Designing a minibinder against Holliday junction resolvase

The target is a Holliday junction resolvase, an enzyme that cuts four-way DNA junctions.

Target sequence: MASPAYNKRKGADWEISLRNEFRELGFDIERLHLNGADDEGDLVIRLDGKFVVIEAKNAKLEPSTFIKQMEDETENFRRNRGLDPEKVEGVVIVKRRGLSWRKALVLTTVERHFGLEGPL

Starting minibinder, 65 residues: MTLDEILYLYDDQMDTLFGSAKTEEAFERIAEYFLKKAENSPEIKEVFEEVISQHREGFEERQAQ

All structures and binding effects here are computed predictions, not measurements.

The binder faces the target with two helices. On helix 1, Asp4, Leu7 and Asp11 surround target Tyr6, while the binder's Tyr8 lies against target Arg9 and Asp13. Helix 3 brings Val51, Gln54 and His55 against Arg97 in a target loop, and that arginine also forms salt bridges with binder Asp11 and Asp15. Each round makes substitutions in the parent, the best binder design so far.

1. L3F with Q54H is predicted to reduce target engagement sharply relative to the parent. Binder Leu3 has no steady contact, whereas Gln54 packs against and hydrogen-bonds to target Arg97. The variant cannot be placed reliably. Histidine may not reproduce the amide's bond, but either substitution could be responsible.

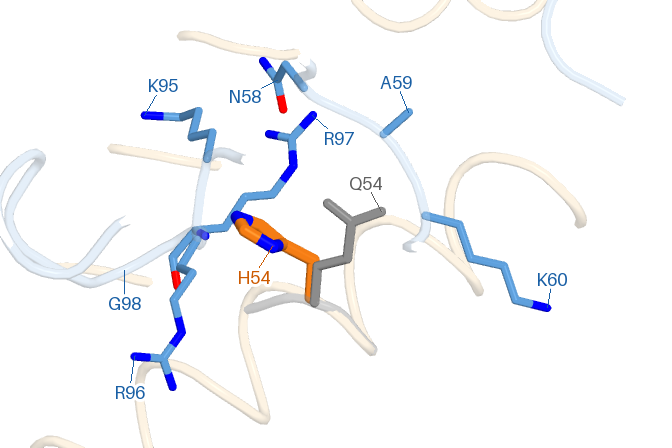
Q54H overlaid on the parent's pose near target Lys60 and Arg97, with the old side chain gray, the new one orange and target residues blue. The close-ups each come from a single predicted structure, whose polar contacts are dashed; some don't hold up in repeat predictions, and the text doesn't count them.

2. I6T is predicted to enhance affinity. Neither isoleucine nor the smaller, more polar threonine makes steady contact with the target from this helix 1 position, so the contacts do not explain the gain. I6T is carried forward.

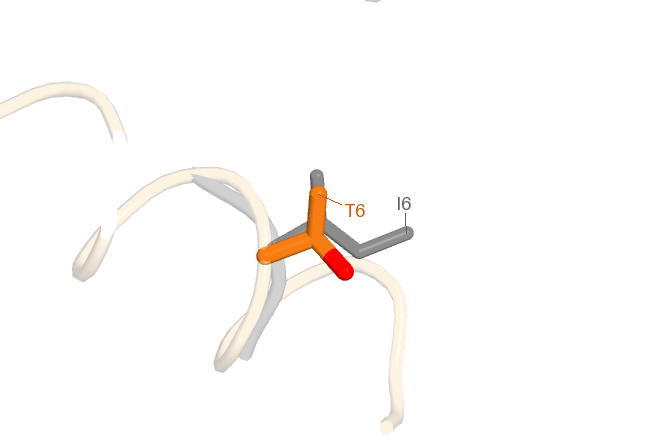
I6T, with no target residue close enough to draw.

3. For D11N, the computed consequence for complex formation is a large loss. Binder Asp11 hydrogen-bonds to and rests against target Tyr6, and pairs with target Arg97. Asparagine is similar in shape but neutral, and no dependable pose remains, suggesting that the charge matters.

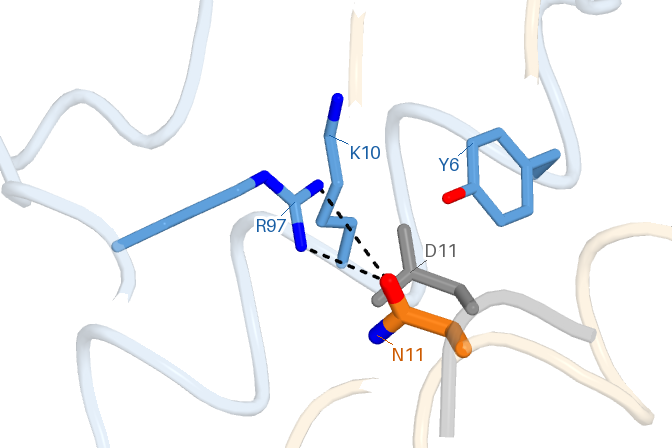
D11N beside target Tyr6, Lys10 and Arg97.

4. With D11E, modelled engagement falls far below the parent's. Glutamate keeps the charge but adds a methylene, and the binder's placement is again uncertain. Bridging target Tyr6 and Arg97 probably requires a carboxylate at aspartate's shorter reach.

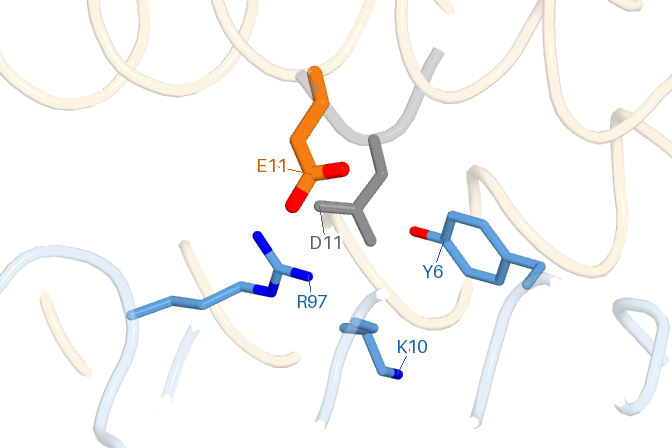
D11E beside target Tyr6, Lys10 and Arg97.

5. D4P with E50L is predicted to be strongly affinity-reducing. Binder Asp4 hydrogen-bonds to target Ser3 and touches target Ala5, while Glu50 on helix 3 lies against target Lys60. No reliable complex emerges. Proline cannot make that side-chain bond, and leucine removes an acid beside a lysine, so both may contribute.

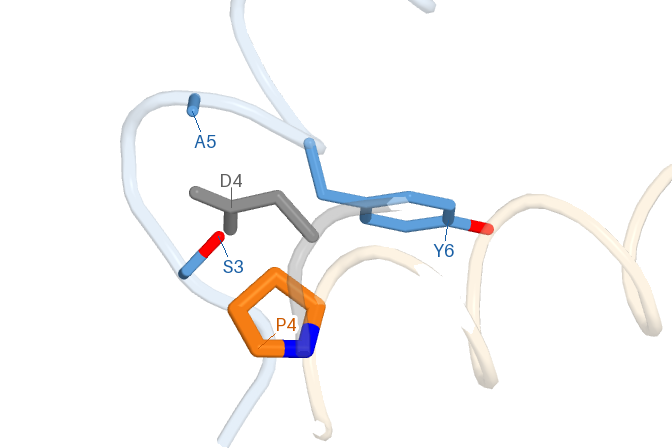
D4P near target Ser3, Ala5 and Tyr6.

6. D4E with E50R brings a large predicted loss in complex formation. The variant has no settled pose. Glutamate may overshoot the bond to target Ser3, and arginine may repel target Lys60, but their effects cannot be separated.

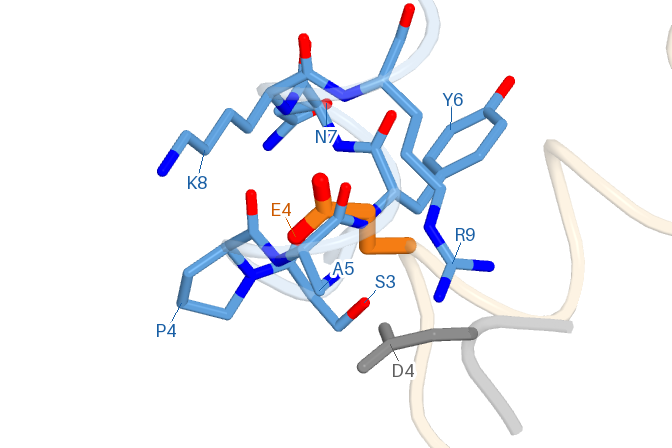
D4E overlaid on the parent's pose near target Ser3, Ala5 and Tyr6.

7. S53E greatly reduces predicted engagement relative to the parent. This helix 3 position has no steady target contact as serine or glutamate, so the contacts leave the drop unexplained. Extra negative charge does not automatically help, even against a basic site.

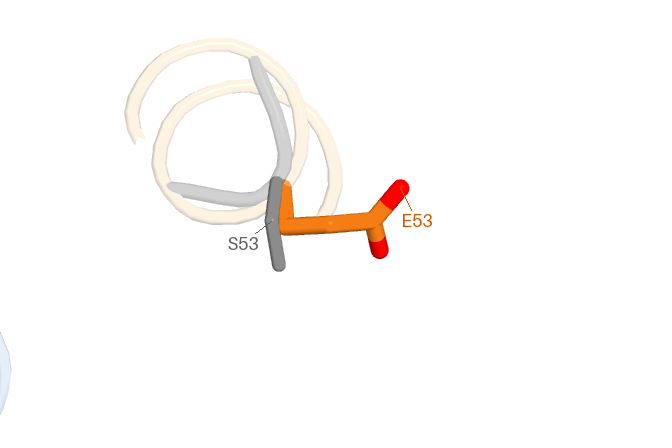
S53E, with no target residue within drawing range.

8. D11E with E61A is computed to lower affinity severely. Besides lengthening the acid between target Tyr6 and Arg97, it removes Glu61 from helix 3, which pairs with target Arg96 and packs against target Leu99. The pose becomes uncertain. D11E does that alone, so the cost of E61A is unknown.

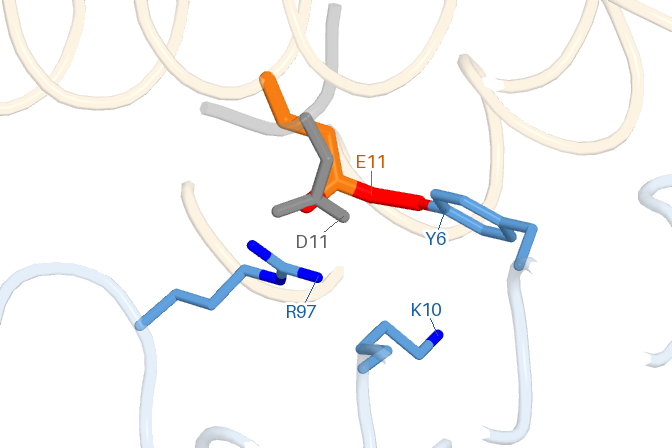
D11E with target Tyr6, Lys10 and Arg97.

9. For H55Y, the modelled consequence is a large loss in complex formation. Histidine packs against target Arg97. Tyrosine keeps that contact, adds a hydrogen bond to it and reaches target Gly98, while helix 1 shifts its contacts near the target's N-terminus. However, binder Asp11 and Asp15 both lose their salt bridges to Arg97. The larger ring apparently gains local contacts at the expense of more valuable ones.

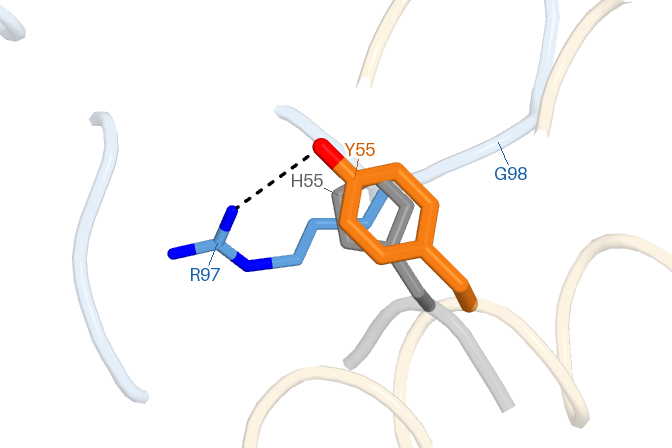
H55Y beside target Arg97 and Gly98.

10. E5Q with Y8A lowers predicted engagement relative to the parent. Binder position 5 loses its charge and a glancing contact with target Arg9. Alanine at position 8 still touches Arg9 but gives up the packing and hydrogen bond with target Asp13. Either loss could matter.

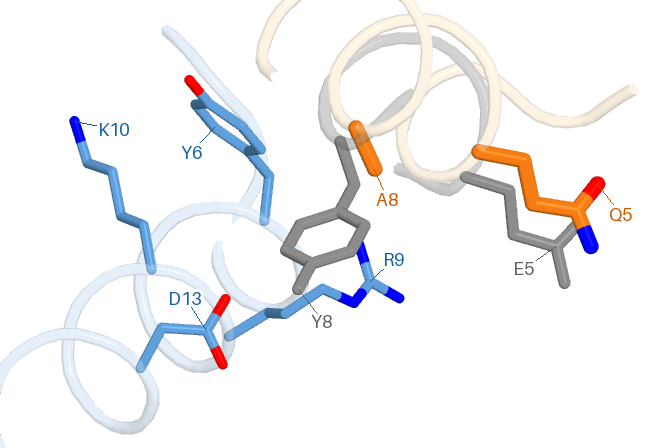
Y8A and E5Q facing target Tyr6, Arg9, Lys10 and Asp13.

11. D12N is affinity-enhancing in the prediction. Neither residue at this helix 1 position holds a steady target contact here, but binder Asp4 gains packing against target Tyr6. Removing one charge from an acidic stretch may let the helix settle better. D12N joins I6T in the parent.

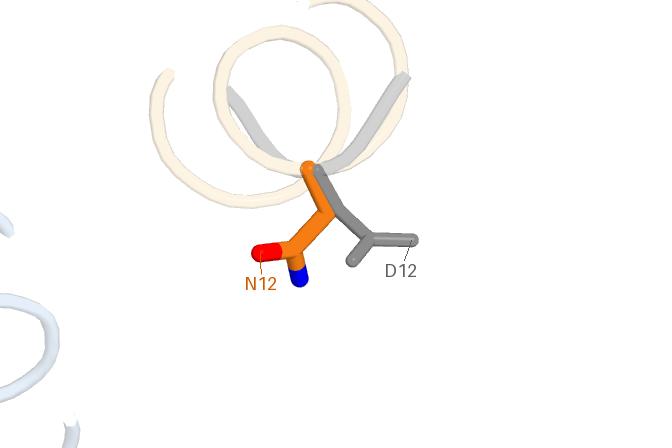
D12N, with no target residue near enough to show.

12. D4W with G58I causes a large computed loss in complex formation. Binder Asp4 hydrogen-bonds to the target's Ser3 and Tyr6 backbone, and Gly58 on helix 3 just grazes the target loop from Arg97 to Leu99. No trustworthy pose remains, perhaps because those bonds are lost or the added bulk does not fit.

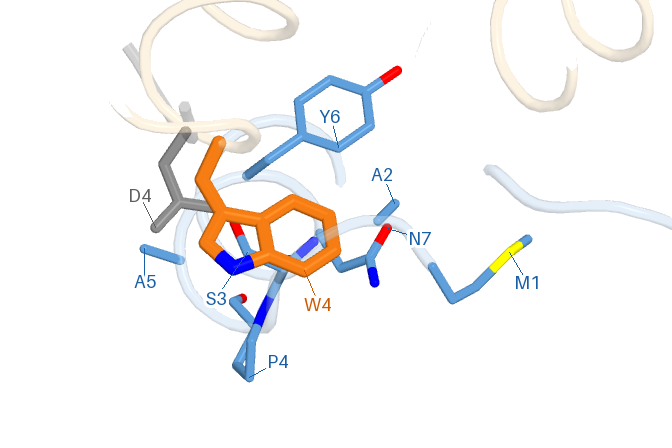
D4W overlaid on the parent's pose near target Ser3, Ala5 and Tyr6.

13. With E5K, predicted engagement is reduced relative to the parent. Both side chains only brush target Arg9. The contacts hardly change, but a positive charge near that arginine plausibly repels it.

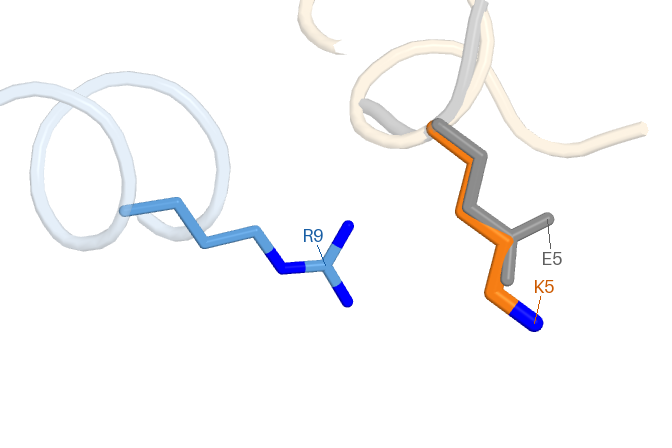
E5K beside target Arg9.

14. E46N with Q54G is expected to weaken affinity greatly. On helix 3, position 46 loses a marginal contact with target Met1. Glycine at 54 gives up the hydrogen bond and most packing with target Arg97, and binder Glu50 leaves target Lys60. Glycine may also loosen the helix, although neither substitution is tested alone.

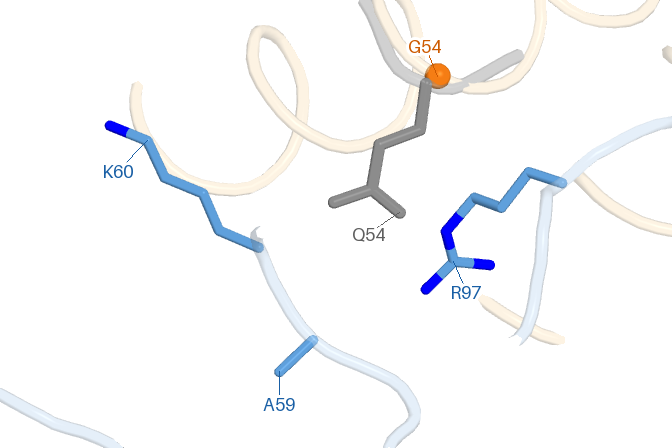
Q54G near target Ala59, Lys60 and Arg97.

15. For Q54Y with E61G, the predicted consequence for complex formation is a heavy loss. The substitutions replace the amide that bonds to target Arg97 and the acid that pairs with target Arg96. The binder cannot be placed with confidence, possibly because two holds on one loop change together.

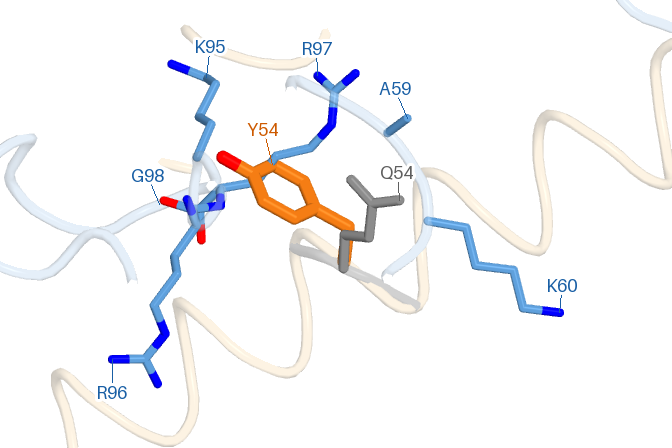
Q54Y overlaid on the parent's pose near target Lys60, Arg96 and Arg97.

16. V47F leaves modelled engagement far below the parent's. Valine on helix 3 fits against target Ala2 and Tyr6. Phenylalanine keeps only the Tyr6 contact, and binder Asp4 loses its hydrogen bond to that residue's backbone. The ring is probably too large for this space.

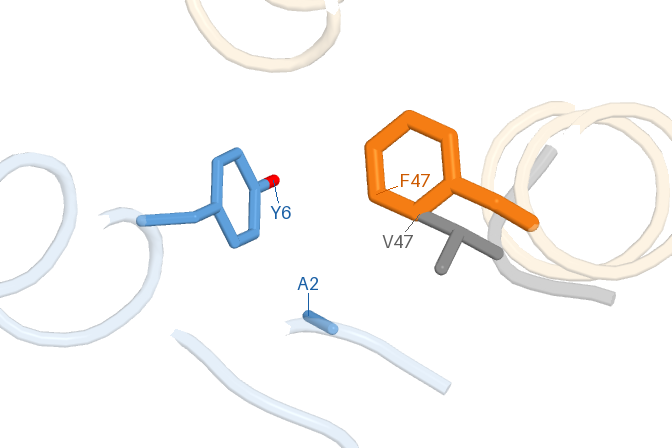
V47F beside target Ala2 and Tyr6.

17. E5D with F34Y is predicted to raise affinity. Where glutamate only brushes target Arg9, the shorter aspartate forms a salt bridge. Target Lys10 also gains packing from binder Tyr8 and Asp11, and a salt bridge with the latter. Position 34 on helix 2 makes no steady target contact either way, but could act through the fold, so the credit belongs to the pair. Both are carried forward.

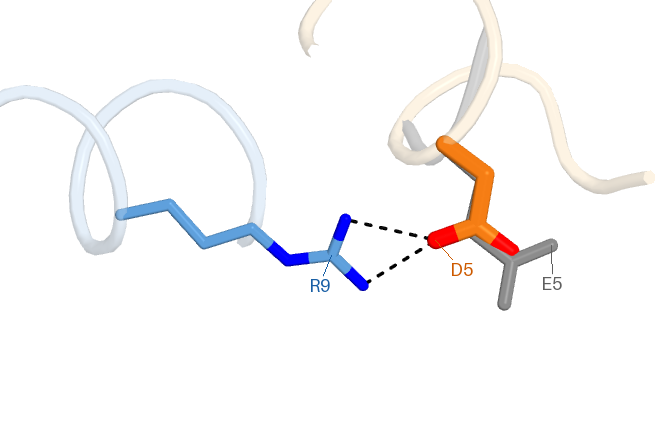
E5D beside target Arg9.

18. Y8F produces a computed loss in complex formation. The ring still lies against target Arg9 and Asp13, but without the hydroxyl it cannot hydrogen-bond to Asp13, and it trades target Lys10 for target Tyr6. Binder Asp11 loses its Lys10 contacts too, as does Asn12, which hydrogen-bonds there in this parent. The hydroxyl seems to keep this network aligned.

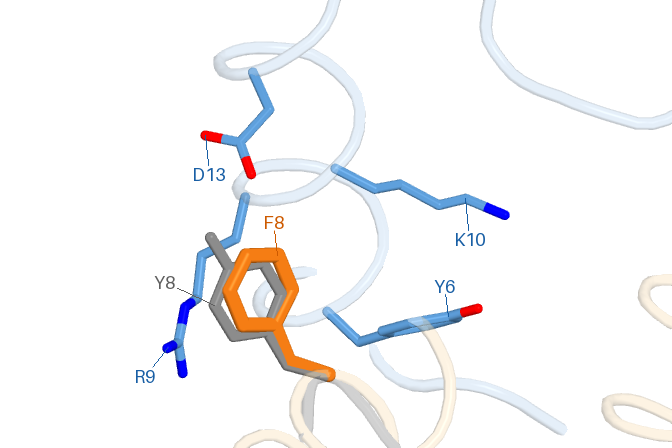
Y8F facing target Tyr6, Arg9, Lys10 and Asp13.

19. V51I with H55D gives predicted engagement comparable to the parent's. Isoleucine only grazes target Arg97, where valine packs against it, while aspartate keeps histidine's packing and adds a salt bridge. Binder Asp11 gains a backbone hydrogen bond with Arg97, but it and binder Tyr8 lose target Lys10. Gains and losses appear to cancel, and the parent stays.

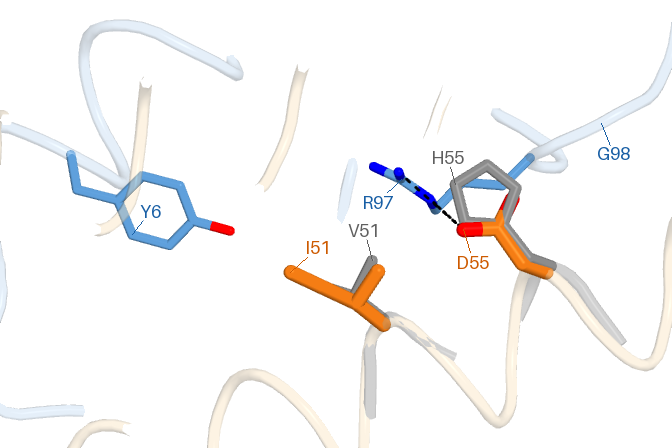
H55D and V51I near target Tyr6, Arg97 and Gly98.

The best design is that of round 17, carrying E5D, I6T, D12N and F34Y. It is predicted to bind far better than the starting design, with a confidently modelled interface.

Final sequence: MTLDDTLYLYDNQMDTLFGSAKTEEAFERIAEYYLKKAENSPEIKEVFEEVISQHREGFEERQAQ

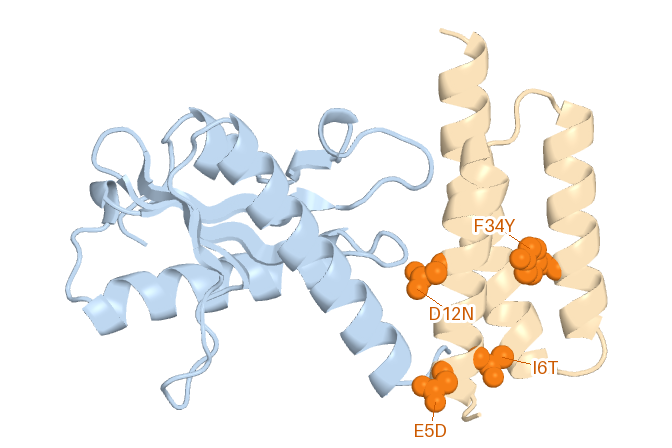
The final complex, with the target pale blue, the binder pale orange and side chains that differ from the start as orange spheres.

The predictions favor a binder that holds both the target helix from Tyr6 to Asp13 and the loop around Arg97 with precisely placed acids. On helix 1, they favor aspartate at 11, linking target Tyr6, Lys10 and Arg97 with support from binder Asp15, and tyrosine at 8, offering its hydroxyl to target Asp13. The best design also has aspartates at 4 and 5, facing target Ser3 and Arg9, and benefits from neutral polar residues at 6 and 12.

On helix 3, compact valine is favored over phenylalanine at 47. Position 55 accepts histidine, or aspartate alongside V51I. Binder Gln54 and Glu61 look worth keeping for their bonds to the target loop, though the evidence comes only from paired substitutions. The predictions argue against lengthening or neutralizing binder Asp11, and against lysine at 5, glutamate at 53 and tyrosine at 55. A new contact is of little use if it costs the salt bridges to target Arg97.